# Nanobody substitutions against a Chloroflexota DUF402 protein

Target, a DUF402 domain-containing protein from a Chloroflexota bacterium: MYPIVRVQKLIPDGSVWQRYRAYRLPDVHGVARVYGPAGTRWWNPLGGWVTRTPGISLFHPGHPFVISCHGPDDDKRFYIDIVRASTVGGDLIEYLDLYLDVMIDSARSVSEKDEQHLHRLDAAEQAFVRRARDDVRARIAARDPLFDPGSEYFALPAEAKLLEAVPD

Starting nanobody (sequential numbering, as for the target): EVQLVESGGGLVQPGGSLRLSCTTSTSRFSIYTMGWYRQAPGKQRELVASIRSSGKTKYADSMKGRFTISRDNARNTVFLEMNNLTTEDTAVYYCNAESLFEPEPPEEYWGQGTQVTVSS

All structures and binding effects described here were predicted by computation, not measured in the laboratory.

## 1. S30R

The binder's Ser30, in CDR1, only grazed target Asp105. In this binder, S30R was predicted to leave binding about the same. The arginine formed a salt bridge with Asp105 and packed against target Ser109, but solvent-exposed charge pairs often add little, which may apply here. The starting design remained the parent.

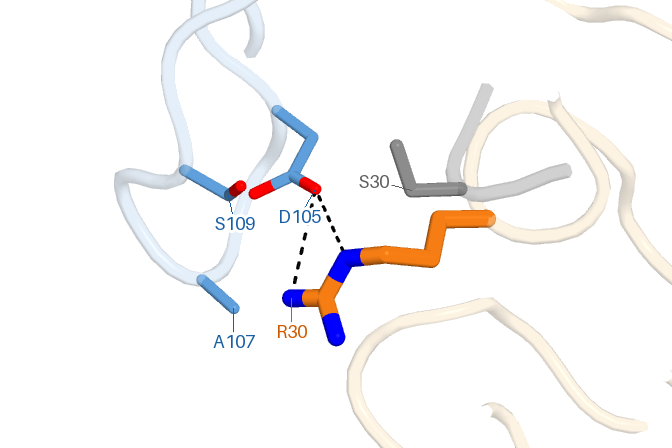
S30R beside target Asp105, Ala107 and Ser109, with the old side chain gray, the new one orange and target residues blue. The close-ups each come from a single predicted structure, whose polar contacts are dashed; the text follows the consensus of the predictions, so the two can differ.

## 2. I31L + T33P + L100I

In CDR1, Ile31 packed against target Met103 and Thr33 hydrogen-bonded to target Arg77, which CDR3's Leu100 barely reached. The variant was predicted to underperform the parent and was dropped. No reliable pose emerged, so contacts could not explain the result. Proline lacks threonine's hydroxyl and restricts the backbone, making T33P a plausible but unproven cause.

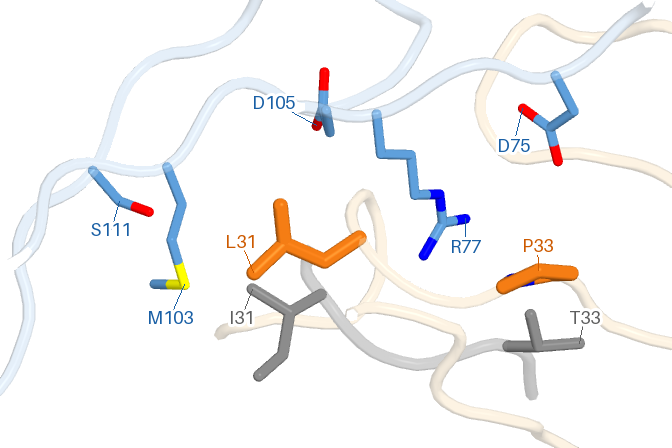
I31L + T33P with target Asp75, Arg77, Met103, Asp105 and Ser111.

## 3. I31V

This substitution shortened Ile31, the binder's contact with target Met103. It was expected to make binding essentially no different. Valine still packed against Met103, suggesting that isoleucine's extra carbon contributed little. The parent was retained.

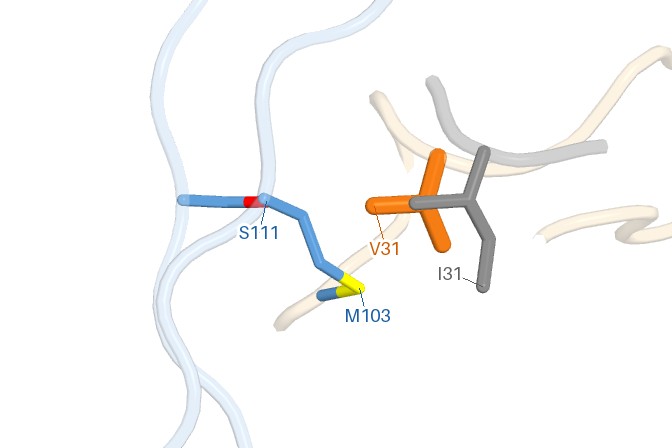
I31V near target Met103 and Ser111.

## 4. L100I + P103V

In CDR3, Leu100 lay at the fringe of target Arg77, while Pro103 packed against target Trp42 and Tyr79 and hydrogen-bonded through its backbone to Gln18. Together, the substitutions boosted predicted binding, and the variant became the parent.

Ile100 packed against target Arg52 and made a backbone hydrogen bond to Arg77. Val103 kept proline's contacts, while the binder's Phe101 lost touch with target Ile104. The β-branched residues may have seated the loop better, though neither was tested alone.

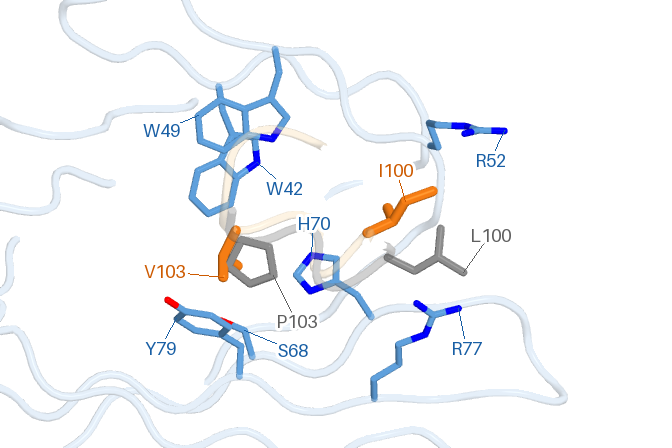
L100I + P103V among target Trp42, Arg52, Arg77 and Tyr79.

## 5. I31W

Ile31, still resting on target Met103, was replaced with a large aromatic residue. The variant outperformed the parent in the predictions and took its place. Tryptophan kept the Met103 contact, packed against target Lys113 and hydrogen-bonded to Ser111. The indole probably helped by reaching surface that isoleucine and valine could not. The binder's Ile100 also shifted its packing from target Arg52 to Arg77.

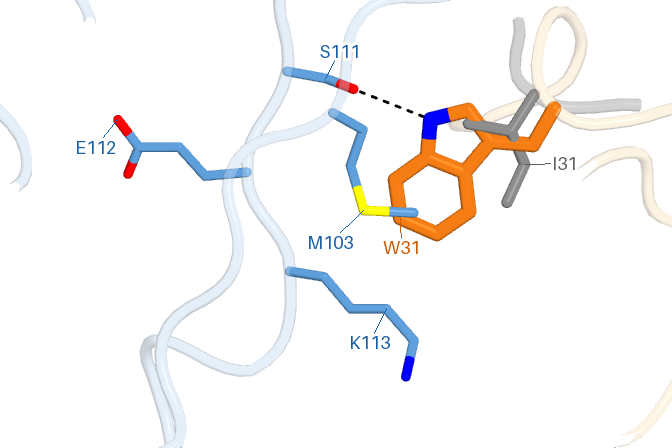
I31W against target Met103, Ser111 and Lys113.

## 6. K56S + F101V

CDR2's Lys56 held target Asp74 through packing, a salt bridge and a hydrogen bond to its backbone. CDR3's Phe101 lay against target Arg77, Phe78, Tyr79 and Met103. Adding both substitutions was expected to weaken binding, and they were not kept.

Ser56 only hydrogen-bonded to Asp74, and Val101 reached only Tyr79. The binder's Arg52 also lost its salt bridge to Asp74. Reduced charge pairing, a poorly filled aromatic site or both could have been responsible.

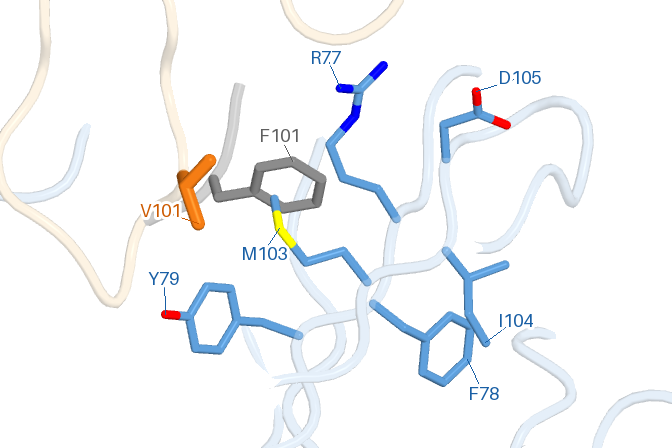
F101V with target Arg77, Phe78, Tyr79 and Met103.

## 7. I100P + P105G

The binder's Ile100 packed against target Arg77 and made a backbone hydrogen bond to it, while Pro105 rested on target Trp49. This pair sharply reduced predicted binding and was discarded.

Pro100 preserved the Arg77 contacts, but Gly105 hardly met Trp49, and the binder's Trp31 lost target Lys113. Glycine offers no ring to stack on tryptophan and loosens the loop, so it seemed the likelier cause, although strain from Pro100 was not excluded.

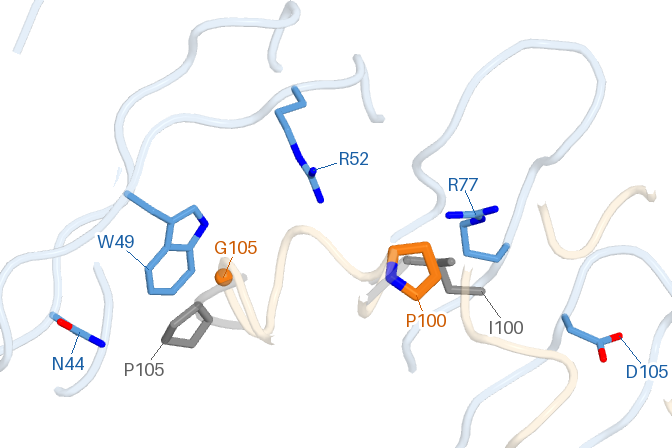
I100P + P105G near target Trp49, Arg52 and Arg77.

## 8. S30R + S99D + E102D

In the parent, Ser30 hydrogen-bonded to target Asp105, and Ser99's backbone to target Arg52. Glu102 was enclosed by target Thr51, Arg52, Thr53 and His70, with hydrogen bonds to Arg52 and Thr53 and a salt bridge to Arg52. The variant was predicted to fall far short of the parent, which was retained.

Arg30 paired with Asp105, but Asp99 lost the Arg52 bond and only skimmed Arg77. The shorter Asp102 kept its hydrogen bonds but lost the salt bridge and the packing on Thr53. Since S30R alone had made little difference earlier, the aspartates were the likelier culprits.

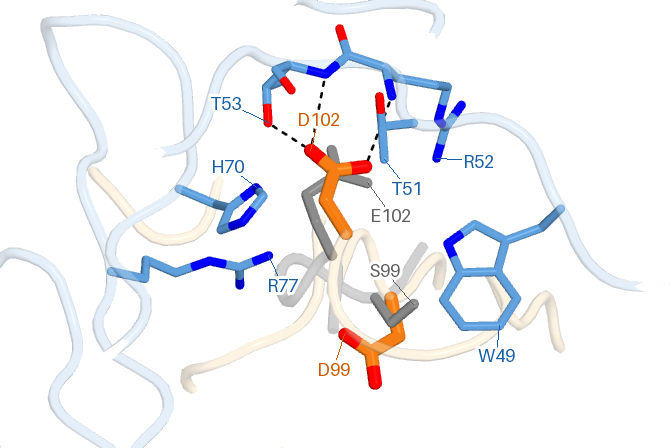
S99D + E102D with target Thr51, Arg52, Thr53, His70 and Arg77.

## 9. E104R + P106K

CDR3's Glu104 hydrogen-bonded to target Tyr79 and formed a salt bridge with Lys113, despite lying near the acidic Asp101 and Asp114. Pro106 packed against target Trp49. These substitutions were expected to make binding much weaker and were set aside.

Arg104 kept the Tyr79 bond and paired with Asp101, but brought a positive charge close to Lys113. Lys106 found no stable partner. The new salt bridge apparently could not offset that repulsion, the lost proline packing, or both.

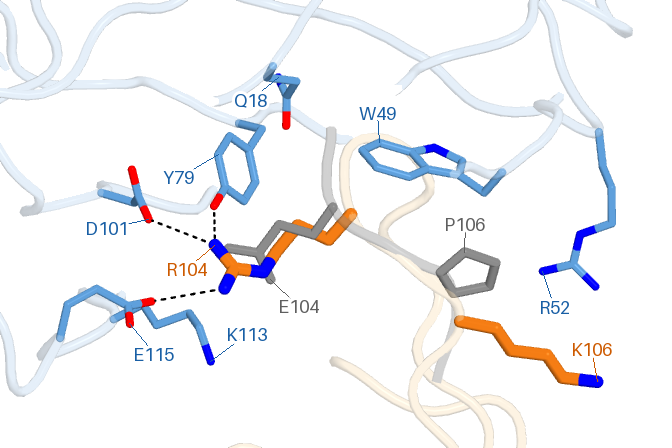
E104R + P106K with target Trp49, Tyr79, Asp101 and Lys113.

## 10. R52T + I100L

The binder's Arg52, in CDR2, formed salt bridges with target Asp74 and Asp75, while Ile100 engaged target Arg77. The combination reduced predicted binding and was not carried forward.

Thr52 kept only packing against Asp75. Leu100 lost both its packing and its backbone bond to Arg77, settling against target Arg52 instead. Either substitution might have been at fault, but leucine had also engaged Arg77 poorly in the starting design.

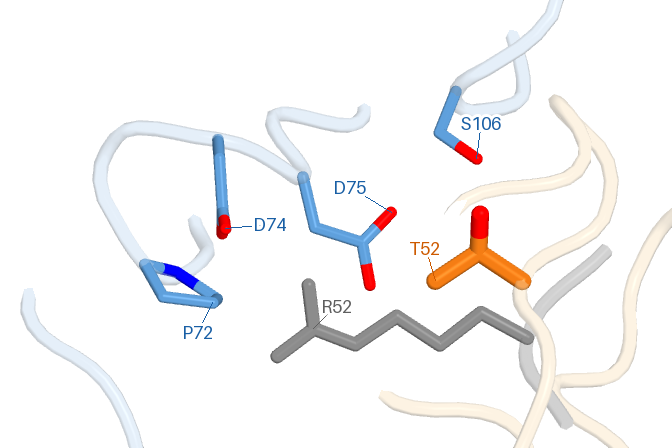
R52T beside target Pro72, Asp74, Asp75 and Ser106.

## 11. R52I

The binder's Arg52, partner of target Asp74 and Asp75, was now changed on its own. The variant was predicted to perform much like the parent, which stayed in place.

Isoleucine packed against Asp75 without salt bridges, and the binder's Ser53 and Ile100 picked up contacts with target Ala107 and Asp105, respectively. The charge thus appeared dispensable, pointing to Leu100, or to threonine's smaller, polar side chain, for the previous variant's decline.

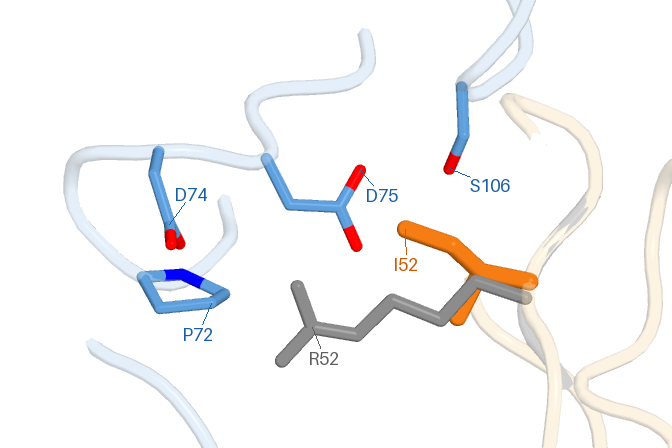
R52I beside target Pro72, Asp74, Asp75 and Ser106.

## 12. S30R + R52I + V103E

The binder's Ser30 hydrogen-bonded to target Asp105, its Arg52 paired with Asp74 and Asp75, and its Val103 packed against Trp42 and Tyr79. Adding these substitutions was expected to tighten binding, and all three passed into the new parent.

Arg30 packed against target Ser109, and Ile52 against Asp75. Glu103 kept valine's contacts, including the backbone bond to Gln18, while reaching target Ser68 and hydrogen-bonding to His70. S30R and R52I had each seemed neutral, so this longer polar reach was a likely contributor, though V103E was never isolated.

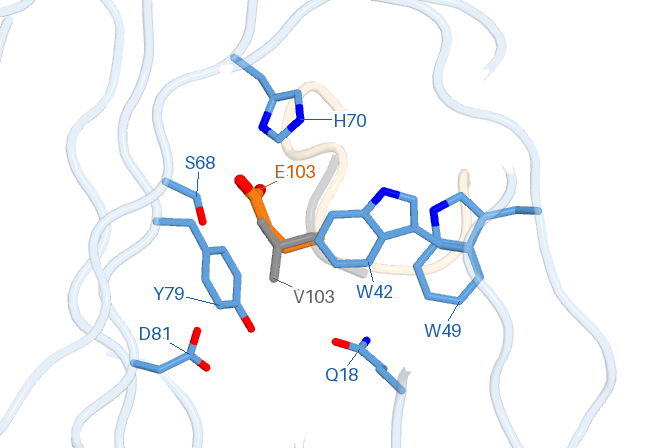
V103E among target Gln18, Trp42, Ser68, His70 and Tyr79.

## 13. E102Q + E103V

The binder's Glu102 was anchored on target Arg52 and Thr53, and Glu103 extended to Ser68 and His70. Replacing both greatly reduced predicted binding, so the parent was kept.

Gln102 hydrogen-bonded to the backbones of target Gly36 and Thr53 but lost Arg52 entirely. Val103 gave up Ser68 and His70. Valine had served in earlier parents, so the size of the decline suggested that the charge at binder position 102 mattered.

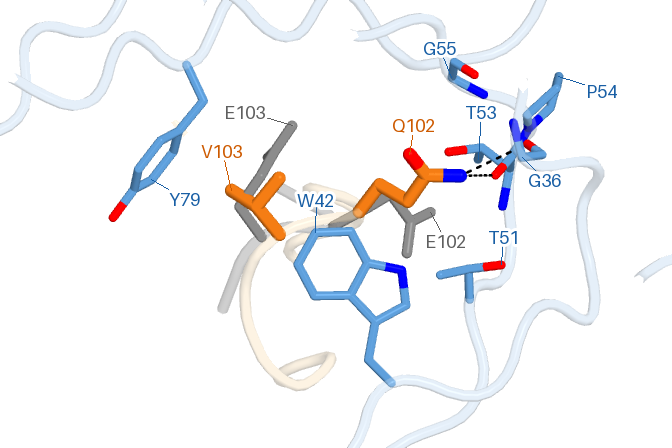
E102Q + E103V with target Gly36, Trp42, Thr51, Thr53 and Tyr79.

## 14. P105E + P106V

Both of these CDR3 prolines packed against target Trp49. The variant was predicted to perform far worse than the parent and was dropped. Its pose was too uncertain to assign contacts. Removing the rings probably cost both Trp49 packing and loop rigidity, consistent with the earlier variants that replaced either proline.

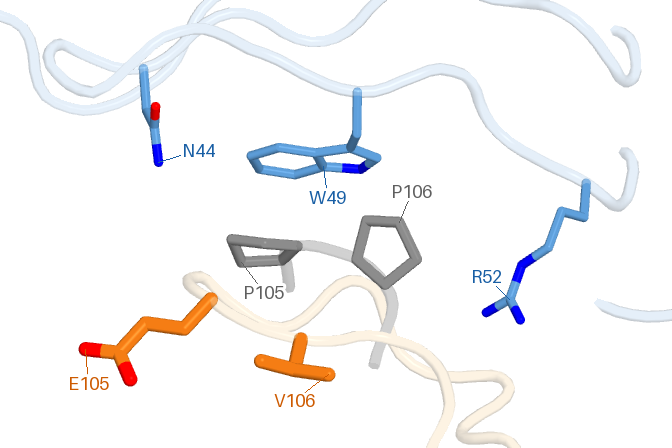
P105E + P106V, overlaid on the parent's pose, near target Asn44, Trp49 and Arg52.

## 15. F101R + E104D + P105W

The binder's Phe101 packed against target Arg77, Tyr79, Met103 and Ile104. Its Glu104 engaged Tyr79 and Lys113, and Pro105 lay on Trp49. These substitutions were expected to weaken binding greatly and were not adopted.

No dependable pose was obtained, leaving the cause unresolved. A charge in phenylalanine's site, a shorter acid and a bulky replacement for proline could each have disrupted the loop.

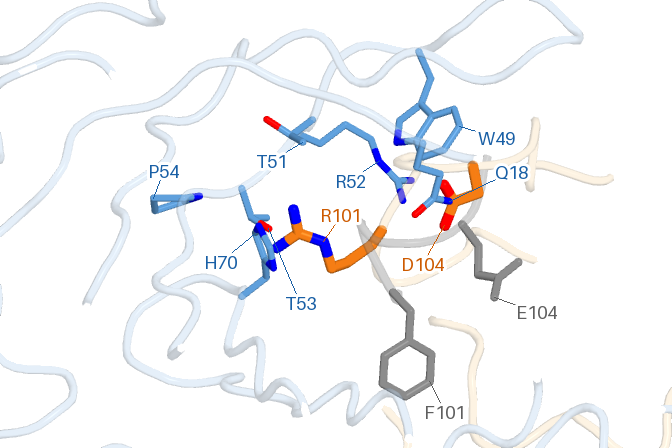
F101R + E104D, overlaid on the parent's pose, with target Gln18, Trp49, Arg52 and His70.

## What the predictions favored

Variant 12 was the best overall, carrying S30R + I31W + R52I + L100I + P103E relative to the start. Its predicted binding was far better than the starting design's, and its interface was modelled with confidence.

Final sequence: EVQLVESGGGLVQPGGSLRLSCTTSTSRFRWYTMGWYRQAPGKQRELVASIISSGKTKYADSMKGRFTISRDNARNTVFLEMNNLTTEDTAVYYCNAESIFEEEPPEEYWGQGTQVTVSS

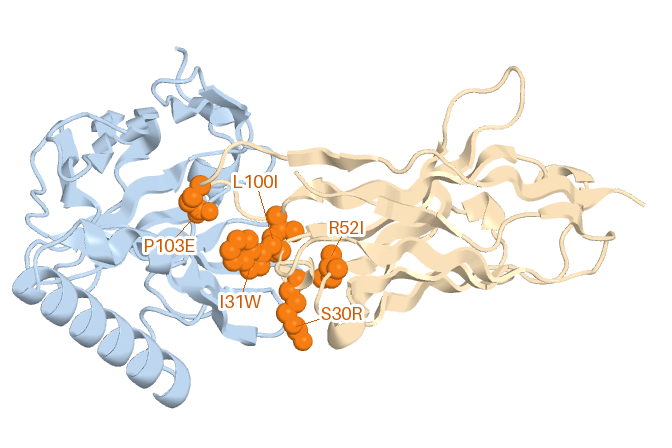
The final complex, with the target pale blue, the binder pale orange and side chains differing from the start as orange spheres.

CDR3 carried most of the interface. The predictions favored isoleucine at binder position 100 against target Arg77, and phenylalanine at 101 across target Tyr79 and Met103. They favored glutamates at 102 for target Arg52 and Thr53, at 103 for His70, and at 104 for Tyr79 and Lys113, followed by prolines at 105 and 106 on Trp49. These preferences came from combined substitutions, so individual contributions remained uncertain.

The clearest single predicted gain was tryptophan at binder position 31, spanning target Met103, Ser111 and Lys113. Positions 30 and 52 were more tolerant, and their salt bridges to target aspartates offered no evident benefit.

The predictions argued against shortening, neutralizing or reversing the CDR3 glutamates, and against replacing the binder's Phe101, Pro105 or Pro106. T33P, K56S and S99D appeared only in variants with weaker predicted binding and also warranted caution.